The target is the branched-chain amino acid transport system permease protein from Alphaproteobacteria.

Target sequence: MVYKIDADADRQYIEEFRKMPIGAHSPGLQRVLTIMRLDRGGDQYILVCRKLFEEYVIGKMPPDRDDPIEIEDDMVFATREEAEWEMFCRRWREHTGESINRPFGDE

Starting antibody Fv, with VH and VL each numbered sequentially: VH: EVQLVQSGAEVKKPGESLKISCKGSGYTFTDFLIGWVRQMPGKGLEWMGIIDLKKSFTRYSPSFQGQVTISADKSITTAYLQWSSLKASDTAMYYCARVKLISDRLIFELWGQGTLVTVSS VL: DIVMTQTPLSSPVTLGQPASISCRSSQSLKVFQSINFLSWLQQRPGQPPRLLIYEASNRASGVPDRFSGSGAGTDFTLKISRVEAEDVGVYYCMQYVQPPLTFGGGTKVEIK

This is the structural model for those sequences.
């Protein structure tokens, strides 16, 4: 049985990820991220560079690998960190049912 | 055969302009990026900039921003590096490289033979 | 800027013996999904650079299996299991996490 992300027990990792979406993560956050990456039955997200180092978008991987990746053109991020935060929030909601209502980059 | 062929060696005086070329062949030119790298005599490698041929976007290293121009002519599958006014400190070997972009990963997979530029009075 | 530091500066090696080259970055090169944005290049005397390893451990096409890359985060190693005469040259690590893209200072491998 794969560990299930618990919105109460794992809540501390929301703020850890928000402060440093890319970098060295605690073992607990690493476990959460590993589960999110294994995601079964949910959308698989990838980071797509639209304009090198300036514009990032989220792509959705289809369940069938022969189908094209769906690009979300209406949501453009200036940094990898911003895009990673959006994907994390989507994964958190998918795994816990709880939405994170906190934008990236505030205090 | 997949290759990048650069223009020949150049001997110039300070203040002269110069445009060197990097011609790609044997592949779909616009499916890749072209990066430029400087190697000063006896020194290591320095990234100068990169051009995305499909999206017509160019990114420069801060050290070279405003010092050189990177451009391309897709119809003849050729990228260019140019100076409006050369300095003696521009004496170096200049390499172009074909860069594969996988998501956000830049792989400098194929390199041209280099163009030696010598700038002296 | 991400600073890339290579050691040693020079590595004289007896033919058939191993060589090991270290590259250390000032920031983690590990990005989303645990991919390390680091390449190793070989530059033989009088030749252009050649890609050996990308993403820290993947050999490029046509690169002999005596070359291997390892490491993660800030500490990376290129190994040549049995040095051959054709392996003489300068080896560079390169990061592609963020601009400016930066190289290590190079490690010269030579036969003693």
């Amino acid at each position: 049985m794969v560990y299930k992300i618990d919105a109460d027990a794992d809540r501390q990792y929301i703020e850890e990820f928000r402060k440093m979406p890319i970098g060295a993560h605690s073992p607990g956050l690493q476990r959460v991220l590993t589960i999110m990456r294994l995601d079964r039955g949910g959308d698989q997200y990838i980071l797509v560079c639209r304009k090198l180092f300036e514009e990032y978008v989220i792509g959705k991987m289809p369940p069938d690998r022969d189908d094209p990746i769906e690009i979300e053109d209406d949501m453009v991020f200036a940094t990898r960190e911003e895009a990673e935060w959006e994907m994390f929030c989507r994964r958190w909601r998918e795994h816990t049912g709880e939405s994170i209502n906190r934008p990236f980059g505030d205090e | 055969e997949v290759q990048l062929v650069q223009s020949g060696a150049e001997v110039k005086k300070p203040g002269e302009s110069l445009k060197i070329s990097c011609k790609g062949s044997g592949y779909t030119f616009t499916d890749f990026l072209i990066g430029w790298v400087r190697q000063m005599p006896g020194k290591g490698l320095e990234w100068m900039g990169i051009i995305d041929l499909k999206k017509s976007f160019t990114r420069y290293s801060p050290s070279f921003q405003g010092q050189v121009t990177i451009s391309a002519d897709k119809s003849i599958t050729t990228a260019y590096l140019q100076w409006s006014s050369l300095k003696a400190s521009d004496t170096a070997m200049y390499y172009c490289a074909r860069v594969k972009l996988i998501s956000d990963r830049l792989i400098f997979e194929l390199w041209g033979q280099g163009t030696l530029v010598t700038v002296s009075s | 800027d991400i600073v890339m530091t290579q050691t040693p500066l020079s590595s004289p090696v007896t033919l058939g013996q191993p060589a090991s080259i270290s590259c250390r970055s000032s920031q983690s090169l590990k990005v989303f999904q645990s991919i390390n944005f680091l390449s190793w290049l070989q530059q033989r005397p009088g030749q252009p650079p050649r890609l050996l390893i990308y993403e820290a451990s993947n050999r490029a096409s046509g690169v002999p299996d005596r070359f291997s890359g390892s490491g993660a985060g800030t500490d990376f190693t290129l190994k040549i299991s049995r040095v051959e005469a054709e392996d003489v040259g300068v080896y560079y690590c390169m990061q592609y996490v963020q601009p400016p893209l930066t190289f290590g200072g190079g490690t010269k491998v030579e036969i003693k």

All structures and binding outcomes described here come from computation, not from experiment.

## Trial 1: VH S103F

The mutation VH S103F, in CDR-H3, is predicted to boost binding greatly over the starting design. Serine hydrogen-bonds to the backbone of target L47. Phenylalanine gives up that bond but lies against target I46, V48, M61 and I69, while the main-chain hydrogen bond with target C49 persists. In CDR-L1, VL F32 also gains contact with target M36. Covering a hydrophobic patch appears to be worth much more than the lost polar bond, and this variant becomes the running best.

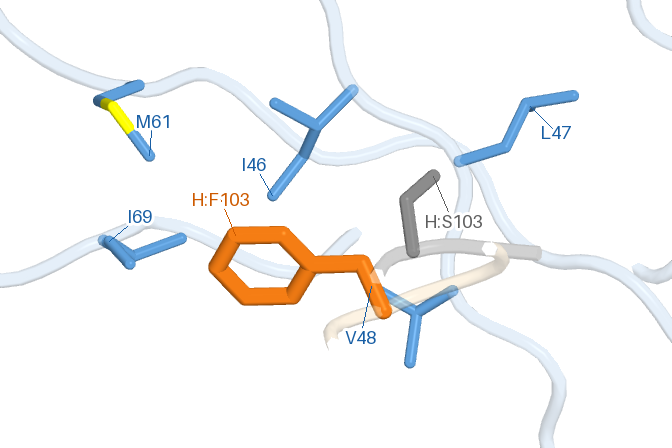
VH S103F, with the old side chain in gray, the new one in orange, and target I46, L47, V48, M61 and I69 in blue. Here and below, any dashes link polar atoms that lie close in one sampled model; the discussion ignores those that don't recur across predictions.

## Trial 2: VL F32Y

With VL F32Y, in CDR-L1, computed binding goes down. Phenylalanine nestles among target M36, M87, F88 and R91, and its backbone hydrogen-bonds to target R37 and E84. Tyrosine instead touches target L47 and E84 in a shifted pose. VL Q33 gains hydrogen bonds, but VH R59, VH D104 and VL S28 lose packing contacts. The added hydroxyl is probably hard to accommodate in a largely nonpolar site, so phenylalanine stays.

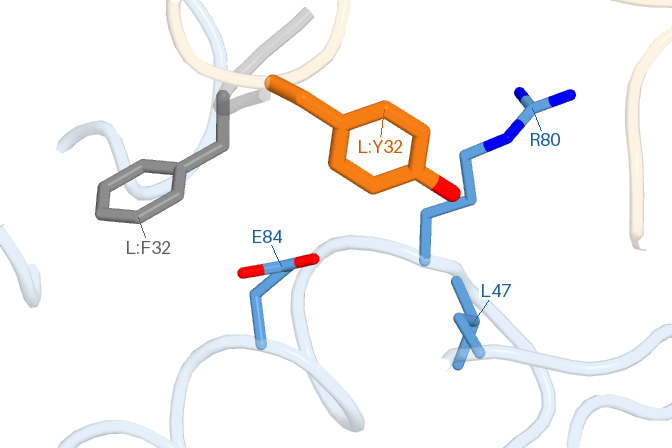
VL F32Y near target L47, R80 and E84, with the old binder laid onto the new pose.

## Trial 3: VH F57Y

Predicted affinity holds steady with VH F57Y, in CDR-H2. Either ring rests on target K51 and L52, and tyrosine adds a hydrogen bond to the backbone of that leucine. The new bond may only repay the cost of taking the hydroxyl out of water. The running best is unchanged.

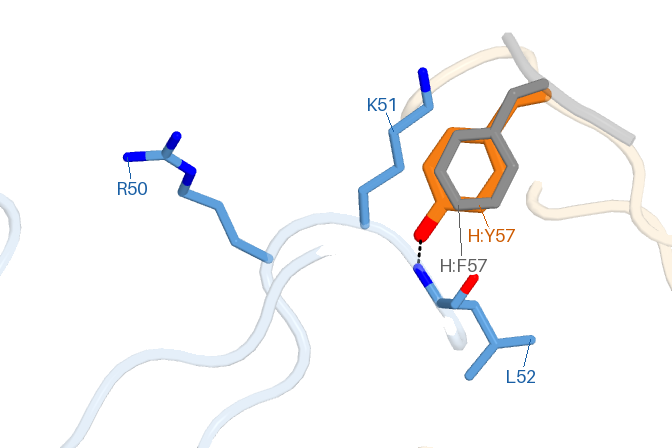
VH F57Y beside target R50, K51 and L52.

## Trial 4: VH K55P

VH K55P, also in CDR-H2, leaves computed binding about the same. Lysine lies along target R50 and hydrogen-bonds to the backbone of target C49 and R50. Proline makes no lasting contact, although VH F57 now reaches target E54. The lysine's bonds may contribute little net energy, or the new contact may offset their loss. The mutation is not carried forward.

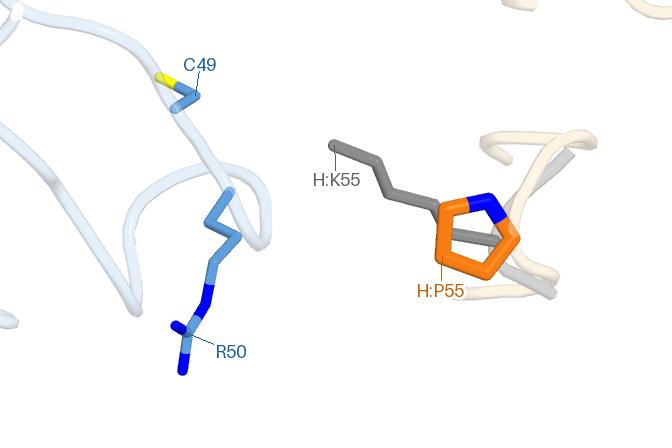
VH K55P with target C49 and R50.

## Trial 5: VH D104I

Predicted affinity decreases sharply with VH D104I, in CDR-H3. Aspartate forms a salt bridge with target R80, touches both it and target L47, and shares a main-chain hydrogen bond with the leucine. Isoleucine contacts target L47, V48, C49 and Y56 but makes neither polar interaction. VL F32 also loses its contact with target M36 and its backbone bond to target E84. The new nonpolar contacts apparently cannot replace the charge pair and its surrounding bonds, and aspartate is retained.

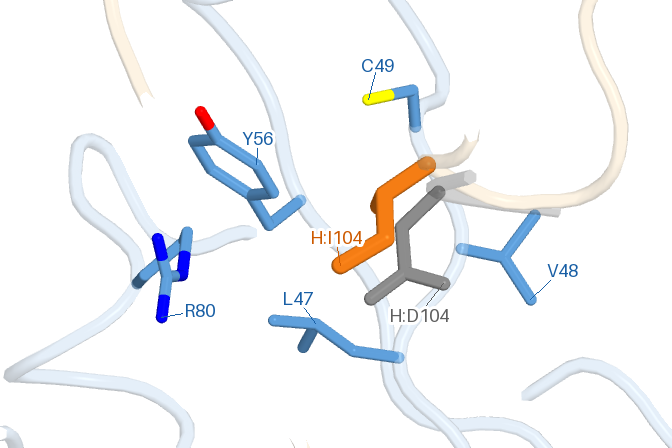
VH D104I among target L47, V48, C49, Y56 and R80.

## Trial 6: VH R59N

The CDR-H2 mutation VH R59N has little effect on predicted affinity. Asparagine preserves the contact with target F53 but loses arginine's salt bridge to target E54. That charge pair seems dispensable, as salt bridges often are when water can readily solvate the separated partners. The running best keeps arginine.

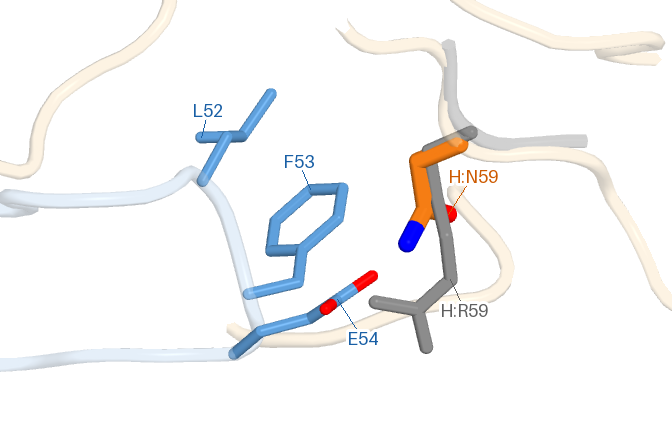
VH R59N next to target L52, F53 and E54.

## Trial 7: VH I50Y

Computed binding goes down steeply with VH I50Y, in CDR-H2. Isoleucine makes an aliphatic contact with target L52, whereas the tyrosine variant cannot be placed reliably on the target. A long, rigid ring may be too bulky here, though there are no dependable new contacts to confirm this. The mutation is dropped.

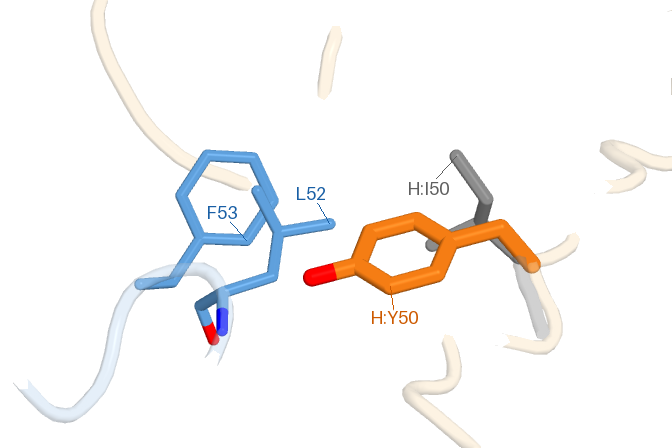
VH I50Y near target L52 and F53, with the variant laid onto the earlier design's pose.

## Trial 8: VH R59H

With VH R59H, computed binding is essentially unchanged. Histidine, like asparagine, maintains the contact with target F53 without the salt bridge to target E54. Their agreement strengthens the inference that this position does not need a positive charge. The running best stays as it is.

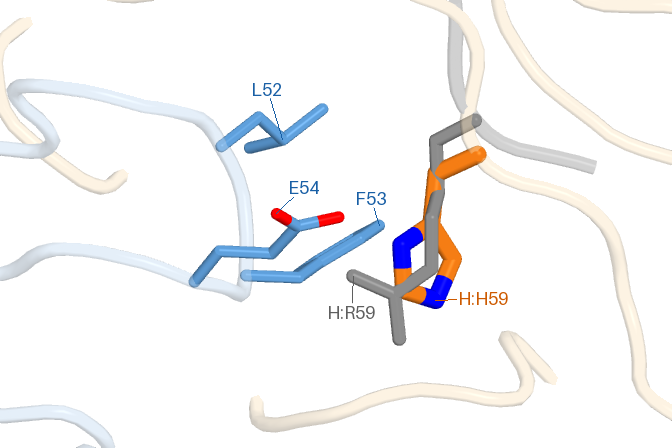
VH R59H alongside target L52, F53 and E54.

## Trial 9: VH F103V

VH F103V is predicted to diminish binding severely. Phenylalanine spans target I46, V48, M61 and I69, but with valine no trustworthy model of the complex emerges. Valine is hydrophobic too, yet its short, branched side chain probably cannot reach across this patch. The variant is set aside.

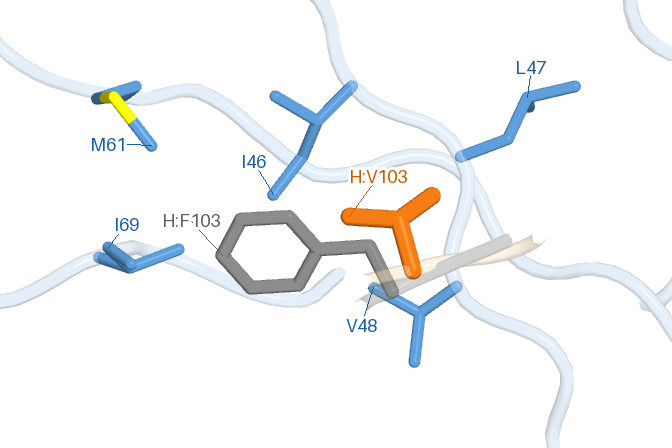
VH F103V superimposed on the earlier design's pose, with target I46, L47, V48, M61 and I69.

## Trial 10: VH F103M

Predicted affinity decreases greatly with VH F103M. The binding geometry becomes uncertain, so it is unknown whether methionine retains any of the ring's contacts. Since methionine offers more reach than valine, length and hydrophobicity alone seem insufficient. The serine, valine and methionine results together suggest a need for the broad, rigid face of phenylalanine, which stays.

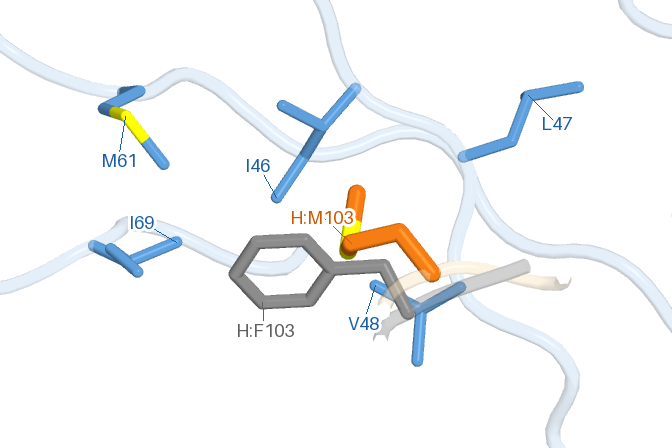
VH F103M laid onto the earlier design's pose, among target I46, L47, V48, M61 and I69.

## Trial 11: VL S28H

VL S28H, in CDR-L1, makes no appreciable difference to computed binding. Serine touches target G23, and histidine extends that contact to target A24, while VH F57 picks up target E54. Glycine and alanine offer little surface to bury, which may be why the wider contact brings no benefit. Serine is kept.

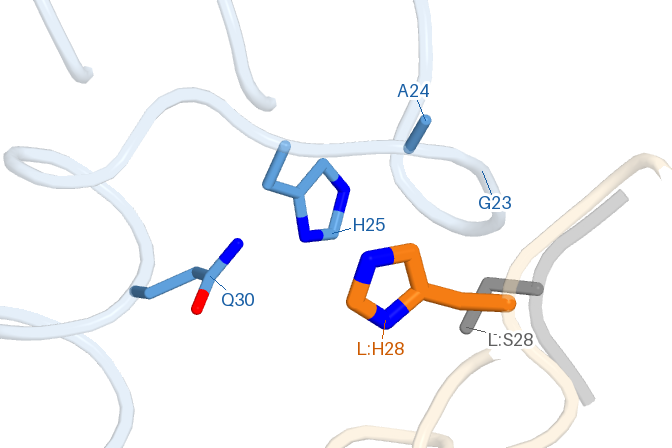
VL S28H near target G23, A24, H25 and Q30.

## Trial 12: VH L33T

With VH L33T, in CDR-H1, computed binding goes down by a wide margin. Leucine only grazes target L52, yet the threonine variant has no well-defined position on the target. Direct contacts do not explain so large a loss. The leucine, which is retained, may help support the neighboring binding loops.

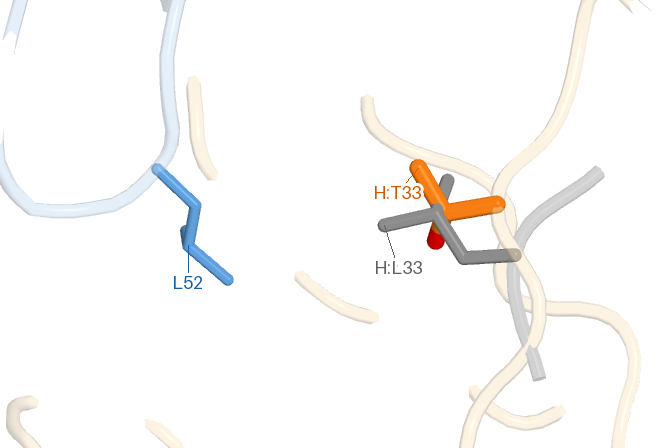
VH L33T and target L52.

## Trial 13: VH L101Y

The CDR-H3 mutation VH L101Y is predicted to diminish binding greatly. Leucine sits against target C49, the same strand residue that pairs with the backbone of VH F103. The tyrosine complex is too uncertain for its contacts to be read, but a larger side chain could plausibly crowd this pairing. The running best keeps leucine.

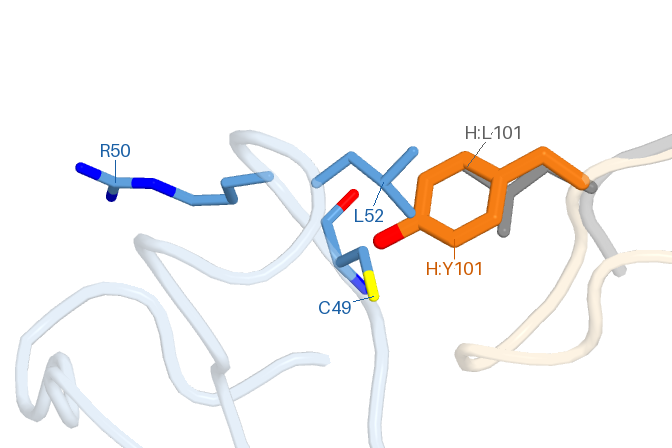
VH L101Y placed on the earlier design's pose, beside target C49, R50 and L52.

## Trial 14: VH D104L

A large decrease in predicted affinity follows VH D104L. Leucine cannot reproduce aspartate's salt bridge to target R80, and the model settles on no convincing arrangement of the partners. As with isoleucine, the likely problem is a nonpolar group where the target's arginine favors a carboxylate. The mutation is not adopted.

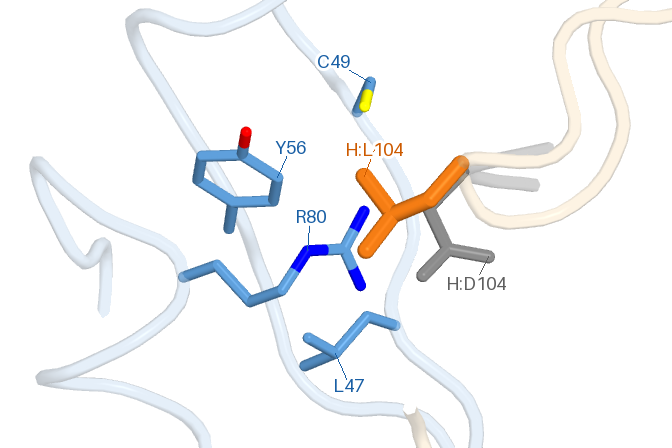
VH D104L overlaid on the earlier design's pose, with target L47, C49, Y56 and R80.

## Trial 15: VL S34G

With VL S34G, in CDR-L1, computed binding goes up. Serine and glycine both merely brush target R37, and the only other change is that VL F37 loses contact with target R80, so the contacts do not account for the gain. Glycine permits backbone angles that are unfavorable for other residues and may relax the loop carrying VL F32. The mutation joins VH S103F in the running best.

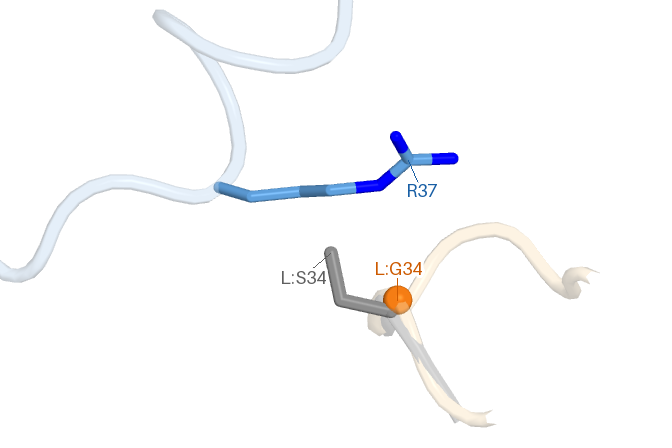
VL S34G beside target R37.

## Trial 16: VL V97L

Predicted affinity increases with VL V97L, in CDR-L3. Valine touches target I22 and hydrogen-bonds through its backbone to target R80. Leucine trades both interactions for packing against that arginine. VL F37 also regains its contact with target R80, while VL K30 no longer packs against target R37. Arginine's aliphatic stem and flat head both offer packing surface, and a snugger fit around target R80 may explain the gain. The mutation is added to the running best.

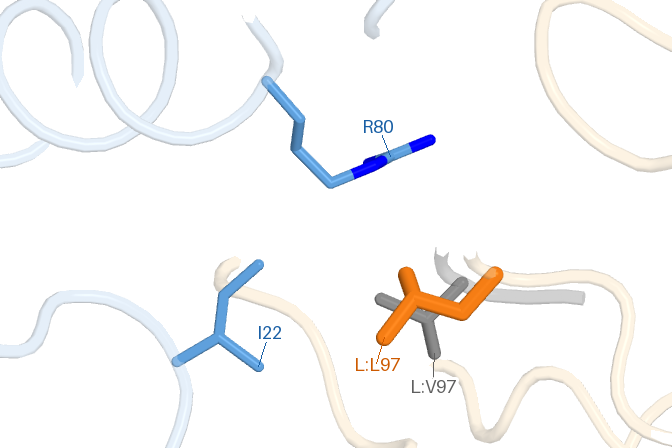
VL V97L with target I22 and R80.

## Trial 17: VL Q33F

VL Q33F, in CDR-L1, is predicted to diminish binding. Glutamine rests on target M87, and phenylalanine keeps that contact while adding target Y45, so the contacts alone give no reason for the loss. A flexible polar side chain may be better suited to a site near the charged target residues R37, E84 and R91. Glutamine stays.

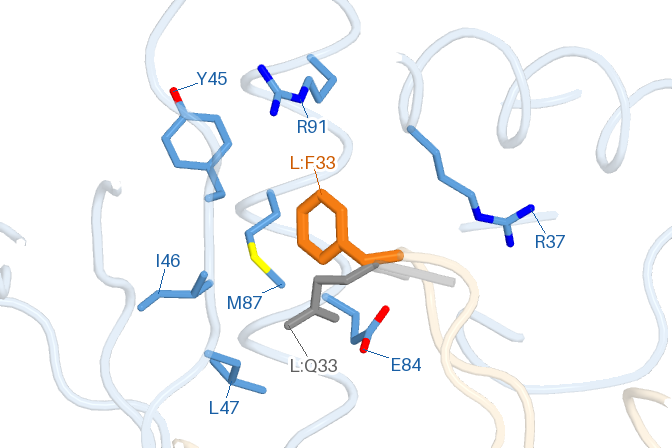
VL Q33F amid target R37, Y45, E84, M87 and R91.

## Trial 18: VH D104K

Computed binding goes down drastically with VH D104K. Aspartate contacts target L47 and pairs with target R80, whereas the lysine variant yields no reliable complex. Reversing the charge probably turns attraction into repulsion. Isoleucine, leucine and lysine all lack the carboxylate, which is the simplest explanation for their shared outcome. The running best is unchanged.

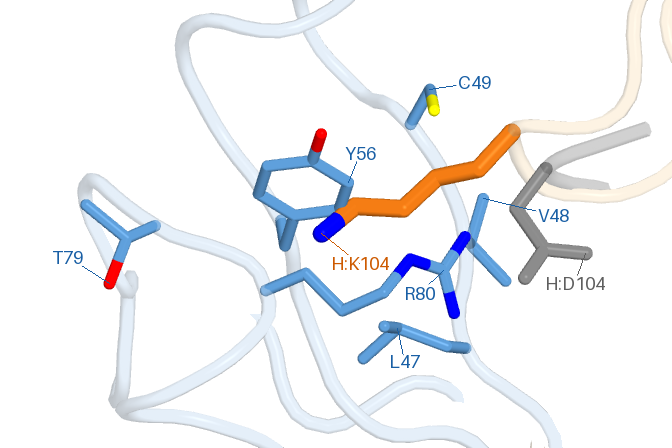
VH D104K laid onto the earlier design's pose, near target L47, Y56, T79 and R80.

## The final design and the target's preferences

The best design overall carries VH S103F + VL S34G + VL V97L. Its predicted affinity is far higher than that of the start, and its interface is modelled with confidence.

Final sequence: VH: EVQLVQSGAEVKKPGESLKISCKGSGYTFTDFLIGWVRQMPGKGLEWMGIIDLKKSFTRYSPSFQGQVTISADKSITTAYLQWSSLKASDTAMYYCARVKLIFDRLIFELWGQGTLVTVSS VL: DIVMTQTPLSSPVTLGQPASISCRSSQSLKVFQGINFLSWLQQRPGQPPRLLIYEASNRASGVPDRFSGSGAGTDFTLKISRVEAEDVGVYYCMQYLQPPLTFGGGTKVEIK

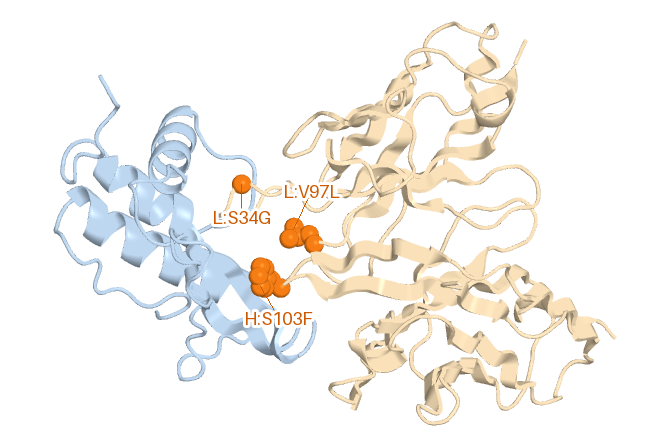
The whole final complex, with the target in pale blue, the binder in pale orange and the side chains that differ from the start as orange spheres.

The predictions favor an interface anchored by phenylalanines at VH 103 and VL 32. The first covers target I46, V48, M61 and I69 while its backbone pairs with target C49. The second fits among helical target residues including F17, L33, M36, M87 and F88. Target R80 is best met by aspartate at VH 104, with leucine at VL 97 packing alongside. Glycine is preferred to serine at VL 34, and the aliphatic VH L33, I50 and L101 are worth preserving near target L52 and C49.

VH 55, 57 and 59 and VL 28 tolerate the replacements tried, with little change in computed binding. The predictions argue against small or flexible side chains at VH 103, nonpolar or positive ones at VH 104, tyrosine at VH 50, VH 101 or VL 32, threonine at VH 33, and phenylalanine at VL 33.